# Replacing side chains in a nanobody against a DUF2249 protein

The target is a DUF2249 domain-containing protein from Gammaproteobacteria, possibly a single domain of it. Its site is largely helical and mixes methionines and other nonpolar residues with polar, often acidic, side chains.

Target sequence: MCKEIILDVHEMQSPEPMEVVMKGLENLKQGEYLRMLHRMQPFPLYDILLDNGFRYKVTDGEYGFDIYMWFAKDKKTGELIKSLI

Starting nanobody (VHH): QVQLVESGGGSVQAGGSLRLSCAASGSLSRFKTLAWFRQAPGKGREGVAVIGQGTYYADAVKGRFTISQDNAKNTLYLQMNSLKPEDTAMYYCAASPFYLRADSLSRAAYYFYWGQGTQVTVSS

In silico complex, binder last:
Amino acid sequence: MCKEIILDVHEMQSPEPMEVVMKGLENLKQGEYLRMLHRMQPFPLYDILLDNGFRYKVTDGEYGFDIYMWFAKDKKTGELIKSLI
Amino acid sequence: QVQLVESGGGSVQAGGSLRLSCAASGSLSRFKTLAWFRQAPGKGREGVAVIGQGTYYADAVKGRFTISQDNAKNTLYLQMNSLKPEDTAMYYCAASPFYLRADSLSRAAYYFYWGQGTQVTVSS
Repeated sequence: MCKEIILDVHEMQSPEPMEVVMKGLENLKQGEYLRMLHRMQPFPLYDILLDNGFRYKVTDGEYGFDIYMWFAKDKKTGELIKSLI
Repeated sequence: QVQLVESGGGSVQAGGSLRLSCAASGSLSRFKTLAWFRQAPGKGREGVAVIGQGTYYADAVKGRFTISQDNAKNTLYLQMNSLKPEDTAMYYCAASPFYLRADSLSRAAYYFYWGQGTQVTVSS
């Protein structure tokens, strides 16, 4: 039972996408994952995710890229995301 | 819900010193990265000093400015020595709940909590 939280930033200009995703991460709970809909890969975000106990997966998306983000220790959510992609 | 309030700004002659303080309404220890930014007229906000996994300074202030944190007083400080007219700016205290990497430390977009600013004016 995993909850998807969609962050649609594909029309936003820097720095708004980063502000949105960082707030989403601050509010994230076990059993939830973020799915960010983006035009571009947010490369600076990836190291921040890893340093702060998150995992991520990037896929092709409707507007360019979809970035999935979840807690590293949330194995059930991680397995679900692997099965979706 | 966290409010940050800066104080200690003012006018000083070149070569002088000021100490800025940033009081938080919640515990500062919840933040992994704390910083001072400044904004001169007609310019963007720039990172000046950061305390996170380590301590980092902009090149323009190295050796003159010192960032410190007093968790017992729930306050972040910026000691500014040997002040120059070029240091004239509005100074802002900022906080992030996340550890940040070196290439992100001076970027305002990675900080969620901001004070209203305190003016520092250095006359020649």

All structures and binding outcomes here come from computation, not from measurement. Residues are numbered sequentially along each chain, without an antibody scheme. Every replacement is in the nanobody, and each mutant is built from and compared with the working design, the best one so far.

## p.Phe98Gln and p.Tyr110Trp

In the nanobody's CDR3 loop, Phe98 rests against target Met22, Leu25, Glu26, Asn52 and Phe54, and Tyr110 against target Met18 and Ile48. What happens when they become glutamine and tryptophan?

Prediction: The pair is predicted to impair binding severely and is dropped. The nanobody cannot be placed reliably, so its new contacts are unknown. Polar glutamine may suit the largely nonpolar patch poorly, or tryptophan may be too bulky.

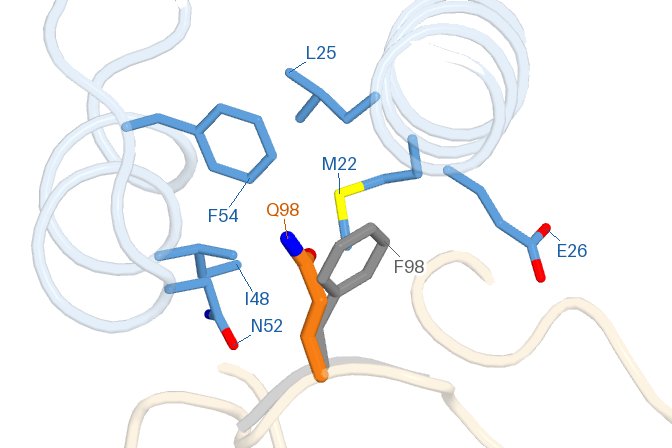
Close-up of p.Phe98Gln overlaid on the earlier pose, with the old side chain gray, the new one orange, and target Met22, Leu25, Glu26, Ile48, Asn52 and Phe54 blue. The close-ups each come from a single predicted structure, whose polar contacts are dashed; a bond that most other predictions lack is treated as absent in the text.

## p.Phe98Ile and p.Tyr99Asp

Phe98 covers the patch around target Met22 and Phe54, while its neighbour Tyr99 lies against target Asn52 and makes a backbone hydrogen bond to it. How do isoleucine and aspartate fare in their places?

Prediction: The predicted effect is strongly negative, and the working design stands. No dependable complex emerges. Branched isoleucine may fit less well than a flat ring, and aspartate may be repelled by nearby target acids, but the effects cannot be separated.

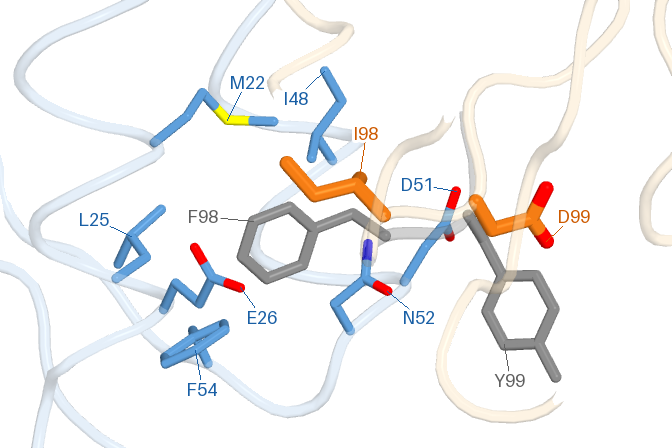
The replacements p.Phe98Ile and p.Tyr99Asp overlaid on the earlier pose, with target residues including Met22, Asp51, Asn52 and Phe54.

## p.Ser104Tyr

Ser104 in CDR3 only grazes target Ile48. What does a much larger tyrosine do here?

Prediction: Predicted binding is essentially unchanged, so serine stays. Tyrosine reaches target Pro44, but this contact apparently adds little.

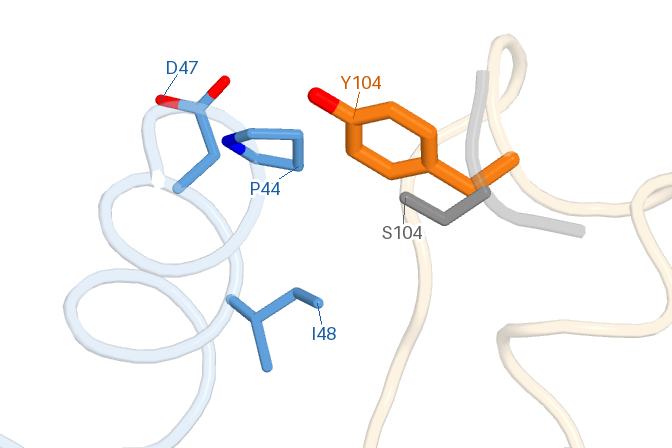
The replacement p.Ser104Tyr with target Pro44, Asp47 and Ile48.

## p.Tyr99Lys and p.Ala109Glu

Tyr99 leans on target Asn52 and bonds to it through the backbone, while Ala109, also in CDR3, touches target Pro15. What follows when both become charged?

Prediction: Together they are predicted to improve binding greatly, and both enter the working design. Lys99 gives up tyrosine's packing but keeps the backbone bond. Glu109 extends across target Pro15, Met18 and Glu19. Its longer side chain may cover more surface, and lysine may complement the acidic site, though neither can be credited alone.

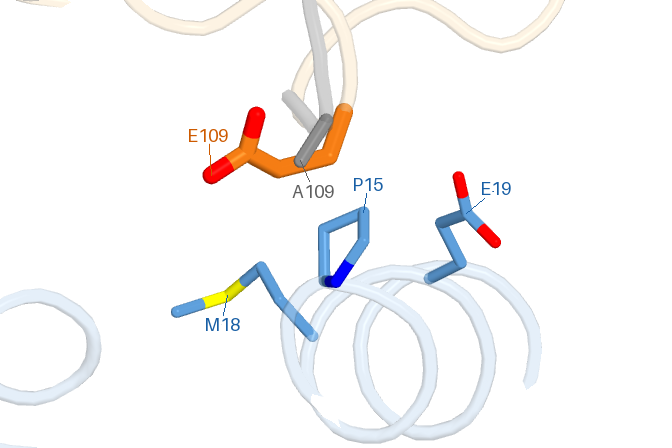
The replacement p.Ala109Glu with target Pro15, Met18 and Glu19.

## p.Pro97Val

Pro97, early in CDR3, sits against target Glu26. What comes of exchanging its rigid ring for valine?

Prediction: The predicted effect is positive, and Val97 is carried forward. It still meets Glu26, while the nanobody's Phe112 trades contact with target Glu26 for Glu19. Removing proline's backbone restraint may let the loop settle more comfortably.

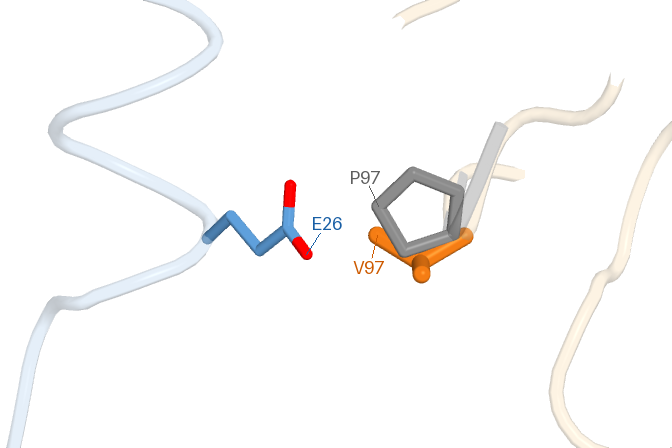
The replacement p.Pro97Val with target Glu26.

## p.Arg30Tyr and p.Tyr110Leu

In the working design, Arg30 of CDR1 just brushes target Glu26, and Tyr110 lies against target Met18, Met22 and Ile48. What if they become tyrosine and leucine?

Prediction: This mutant is predicted to impair binding and is set aside. Each new residue keeps the partners of the old one, so the contacts do not explain the loss. Leucine may fill the space less well than an aromatic ring, but its share is not isolated.

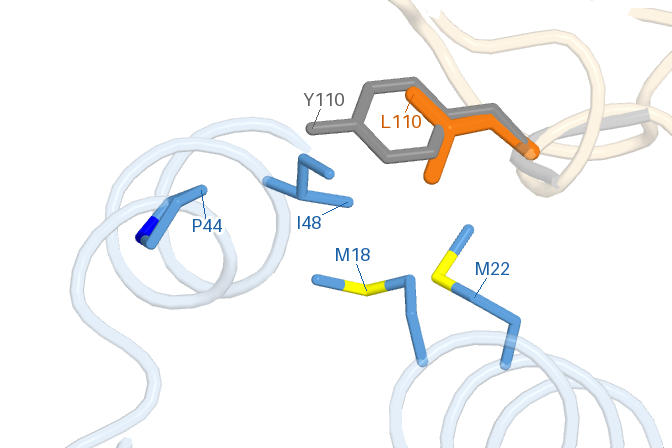
The replacement p.Tyr110Leu with target Met18, Met22, Pro44 and Ile48.

## p.Lys99Pro

Lys99 engages target Asn52 through a backbone hydrogen bond. How does proline behave at this position?

Prediction: A large negative effect on binding is predicted, and lysine remains. The mutant has no trustworthy placement on the target. Proline lacks an amide hydrogen and restricts backbone angles, so it probably disrupts the bond or the loop shape that supports it.

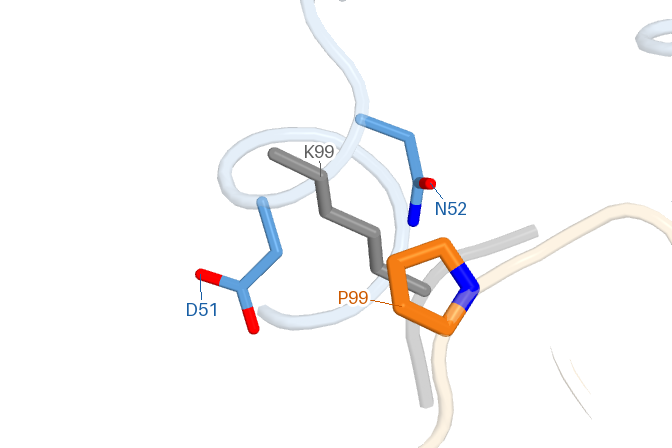
The replacement p.Lys99Pro with target Asp51 and Asn52.

## p.Arg107Lys

Arg107 in CDR3 makes glancing contact with target Pro44. What is the result of lysine, which carries the same charge?

Prediction: Lysine is predicted to impair binding, so arginine is retained. Lys107 has no lasting contact with the target. Arginine's reach and flat guanidinium group may matter, although so faint a contact is a thin explanation.

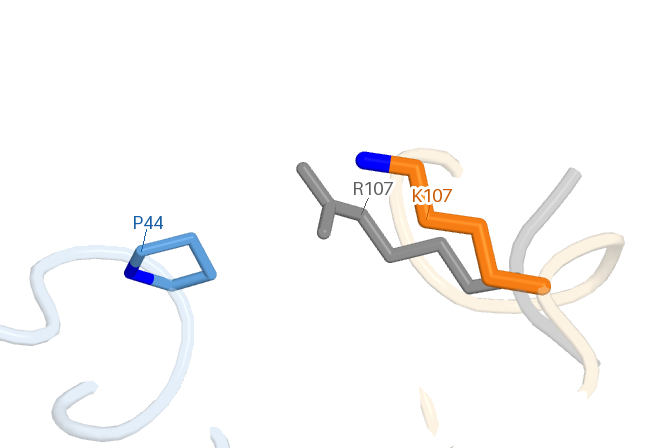
The replacement p.Arg107Lys with target Pro44.

## p.Arg101Met

Arg101 in CDR3 lies along target Asp47 and forms salt bridges with it and with Asp51. What happens with methionine, which is long but uncharged?

Prediction: The predicted effect is negative, and the mutant is not kept. The salt bridges disappear, leaving only a light touch on Asp51. This acidic part of the target seems to call for positive charge as well as length.

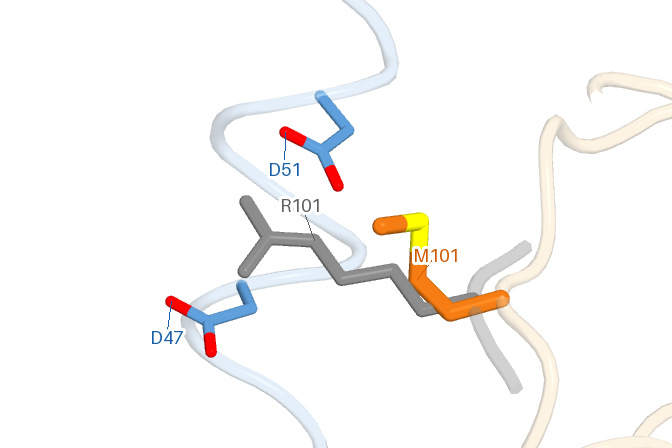
The replacement p.Arg101Met with target Asp47 and Asp51.

## p.Phe98Leu

Phe98 still spans target Met22, Leu25, Glu26, Asn52 and Phe54. How does leucine, also hydrophobic, compare?

Prediction: It is predicted to impair binding, and phenylalanine stays. Leu98 holds Met22 and Asn52 but loses the rest. Nearby, the nanobody's Lys99 settles against Asn52, and its Phe112 leaves target Glu19 and Met22 for Glu26. Hydrophobicity alone appears insufficient, probably because it takes a broad ring to span the patch.

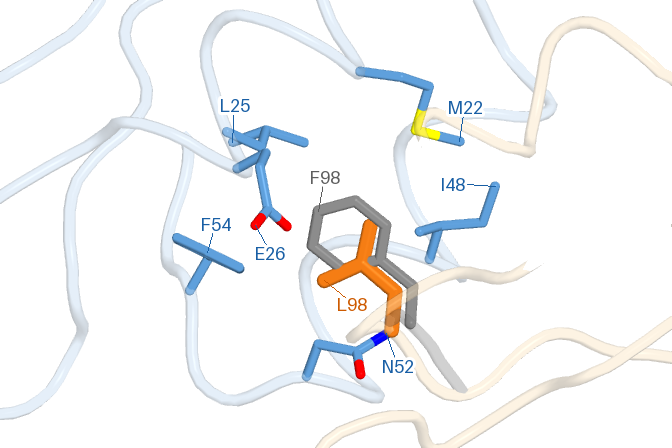
The replacement p.Phe98Leu with target Met22, Leu25, Glu26, Ile48, Asn52 and Phe54.

## p.Phe112Leu

Phe112, late in CDR3, rests on target Glu19, Met22 and Lys23. What does the same exchange of ring for leucine do here?

Prediction: Here leucine is predicted to improve binding, and it joins the working design. Leu112 keeps Met22 and Lys23 but loses Glu19, and the nanobody's Tyr110 loses Met22. A smaller side chain may sit more easily against the helix, though the lost contacts do not themselves explain a gain.

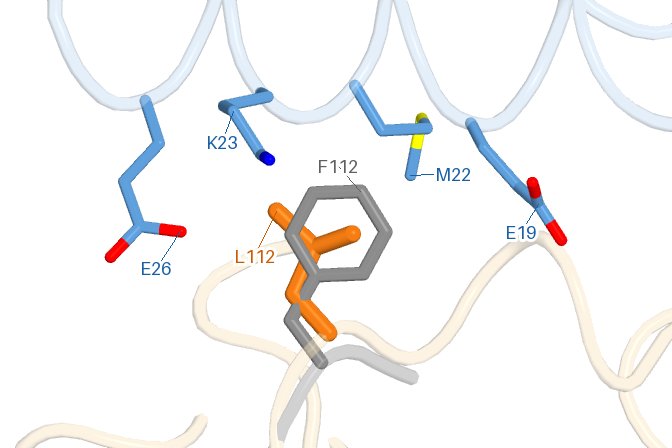
The replacement p.Phe112Leu with target Glu19, Met22, Lys23 and Glu26.

## p.Tyr113Glu

Tyr113 in CDR3 lies against target Glu26 and hydrogen bonds to it. What if it becomes a glutamate too?

Prediction: The predicted effect is about neutral, and tyrosine is kept. The hydrogen bond and packing give way to like charges close together, which would normally be unfavorable. The contacts do not account for this tolerance, though water may screen the charges.

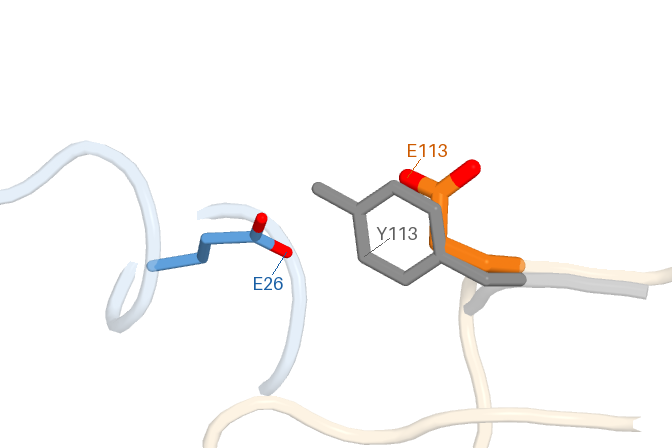
The replacement p.Tyr113Glu with target Glu26.

## p.Leu100Val

Leu100 in CDR3 makes a nonpolar contact with target Ile48. How does valine, one carbon shorter, fare?

Prediction: Shortening the side chain is predicted to impair binding, so leucine remains. Val100 loses Ile48 and merely skims target Met22, while the nanobody's Arg107 comes away from target Pro44. Leucine's reach probably helps seat this stretch of the loop.

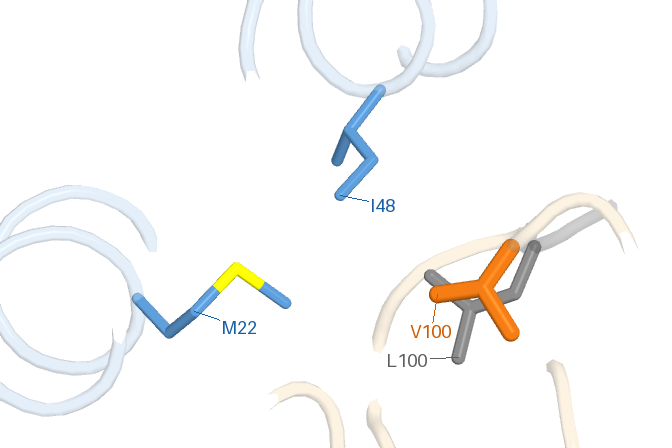
The replacement p.Leu100Val with target Met22 and Ile48.

## p.Phe98Leu and p.Tyr110Asp

Phe98 covers target Met22, Leu25, Glu26, Asn52 and Phe54, and Tyr110 now meets target Met18 and Ile48. What happens when leucine and aspartate replace these rings?

Prediction: The predicted effect is sharply negative, and neither is adopted. Leu98 again keeps only Met22 and Asn52, Asp110 hardly reaches target Met18, Met22 and Ile48, and the nanobody's Leu112 picks up target Glu19. Since p.Phe98Leu alone costs less, albeit in an earlier working design, a short charged residue facing nonpolar ones probably adds to the loss.

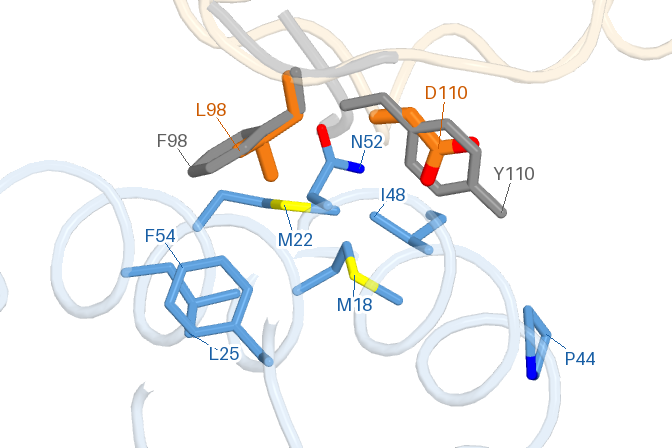
The replacements p.Phe98Leu and p.Tyr110Asp with target residues including Met18, Met22, Ile48, Asn52 and Phe54.

## p.Val97Leu

Val97 touches target Glu26. What does the longer leucine bring?

Prediction: Binding is predicted to stay about level, and valine keeps its place. Leu97 still touches Glu26, which gains contact with the nanobody's Leu112 but loses its salt bridge to Arg30. The likeness of the two suggests that the earlier gain here owes more to removing proline than to valine's exact shape.

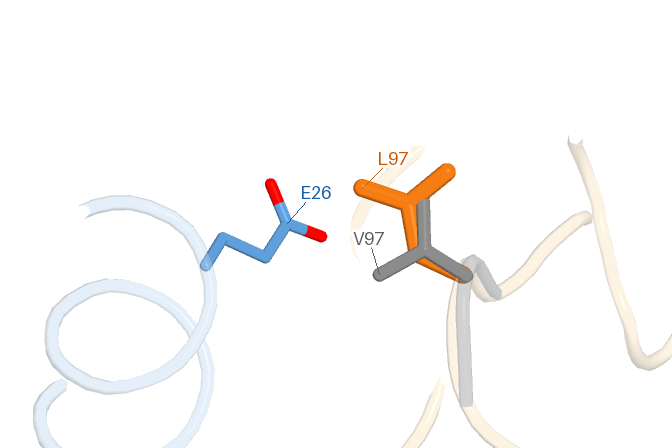
The replacement p.Val97Leu with target Glu26.

## p.Arg30Val

In the current working design, Arg30 of CDR1 forms a salt bridge with target Glu26. What follows when it becomes a small, neutral valine?

Prediction: Little change in binding is predicted, and arginine stays. Val30 makes no consistent contact with the target. The salt bridge, which comes and goes between designs, seems to contribute little.

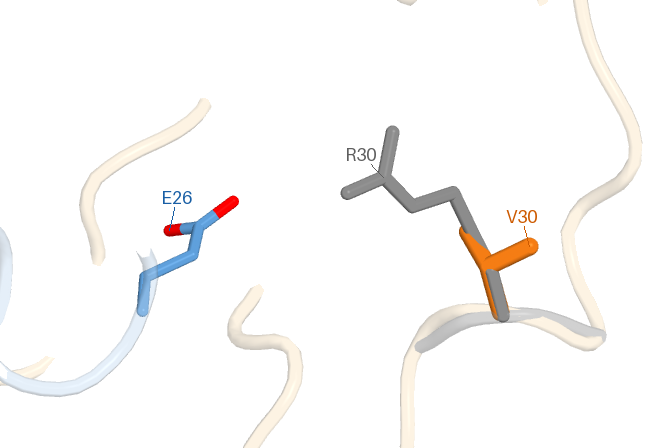
The replacement p.Arg30Val with target Glu26.

## The design with p.Pro97Val, p.Tyr99Lys, p.Ala109Glu and p.Phe112Leu

The best design overall carries these four CDR3 replacements. It is predicted to bind far better than the starting nanobody, and its interface is modelled with confidence.

Final sequence: QVQLVESGGGSVQAGGSLRLSCAASGSLSRFKTLAWFRQAPGKGREGVAVIGQGTYYADAVKGRFTISQDNAKNTLYLQMNSLKPEDTAMYYCAASVFKLRADSLSRAEYYLYWGQGTQVTVSS

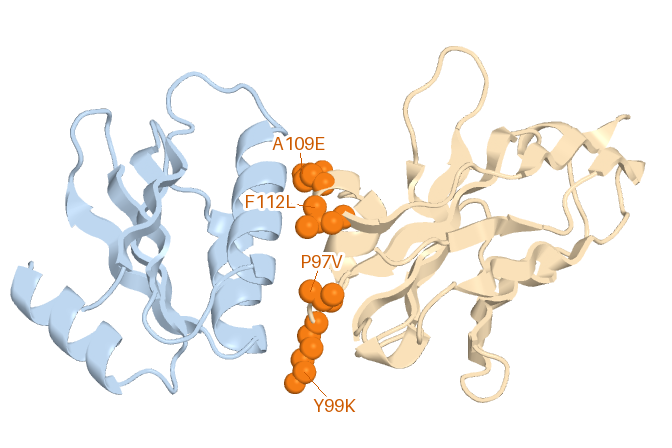
The whole final complex, with the target pale blue, the nanobody pale orange and the side chains that differ from the start as orange spheres.

## What does this target want from a binder?

The predictions favor an interface carried by CDR3, with a nonpolar core. Phenylalanine at 98 spans the patch around target Met22, Leu25 and Phe54, and leucine at 100 reaches target Ile48. Tyrosine at 110 covers target Met18 and Ile48, although its importance is inferred only from paired replacements. Beside this core, they favor arginine at 101 facing target Asp47 and Asp51, arginine at 107 near target Pro44, and a backbone at 99 able to bond to target Asn52.

They also favor valine or leucine over proline at 97, leucine over phenylalanine at 112, and Lys99 with Glu109 as a pair. Binder positions 30, 104 and 113 tolerate the single replacements tried, so a modelled salt bridge or hydrogen bond need not mark an important residue.

The changes that the predictions argue against are removing the ring at 98, placing proline at 99, shortening 100, neutralizing 101, substituting lysine at 107 and, probably, putting an acid at 110.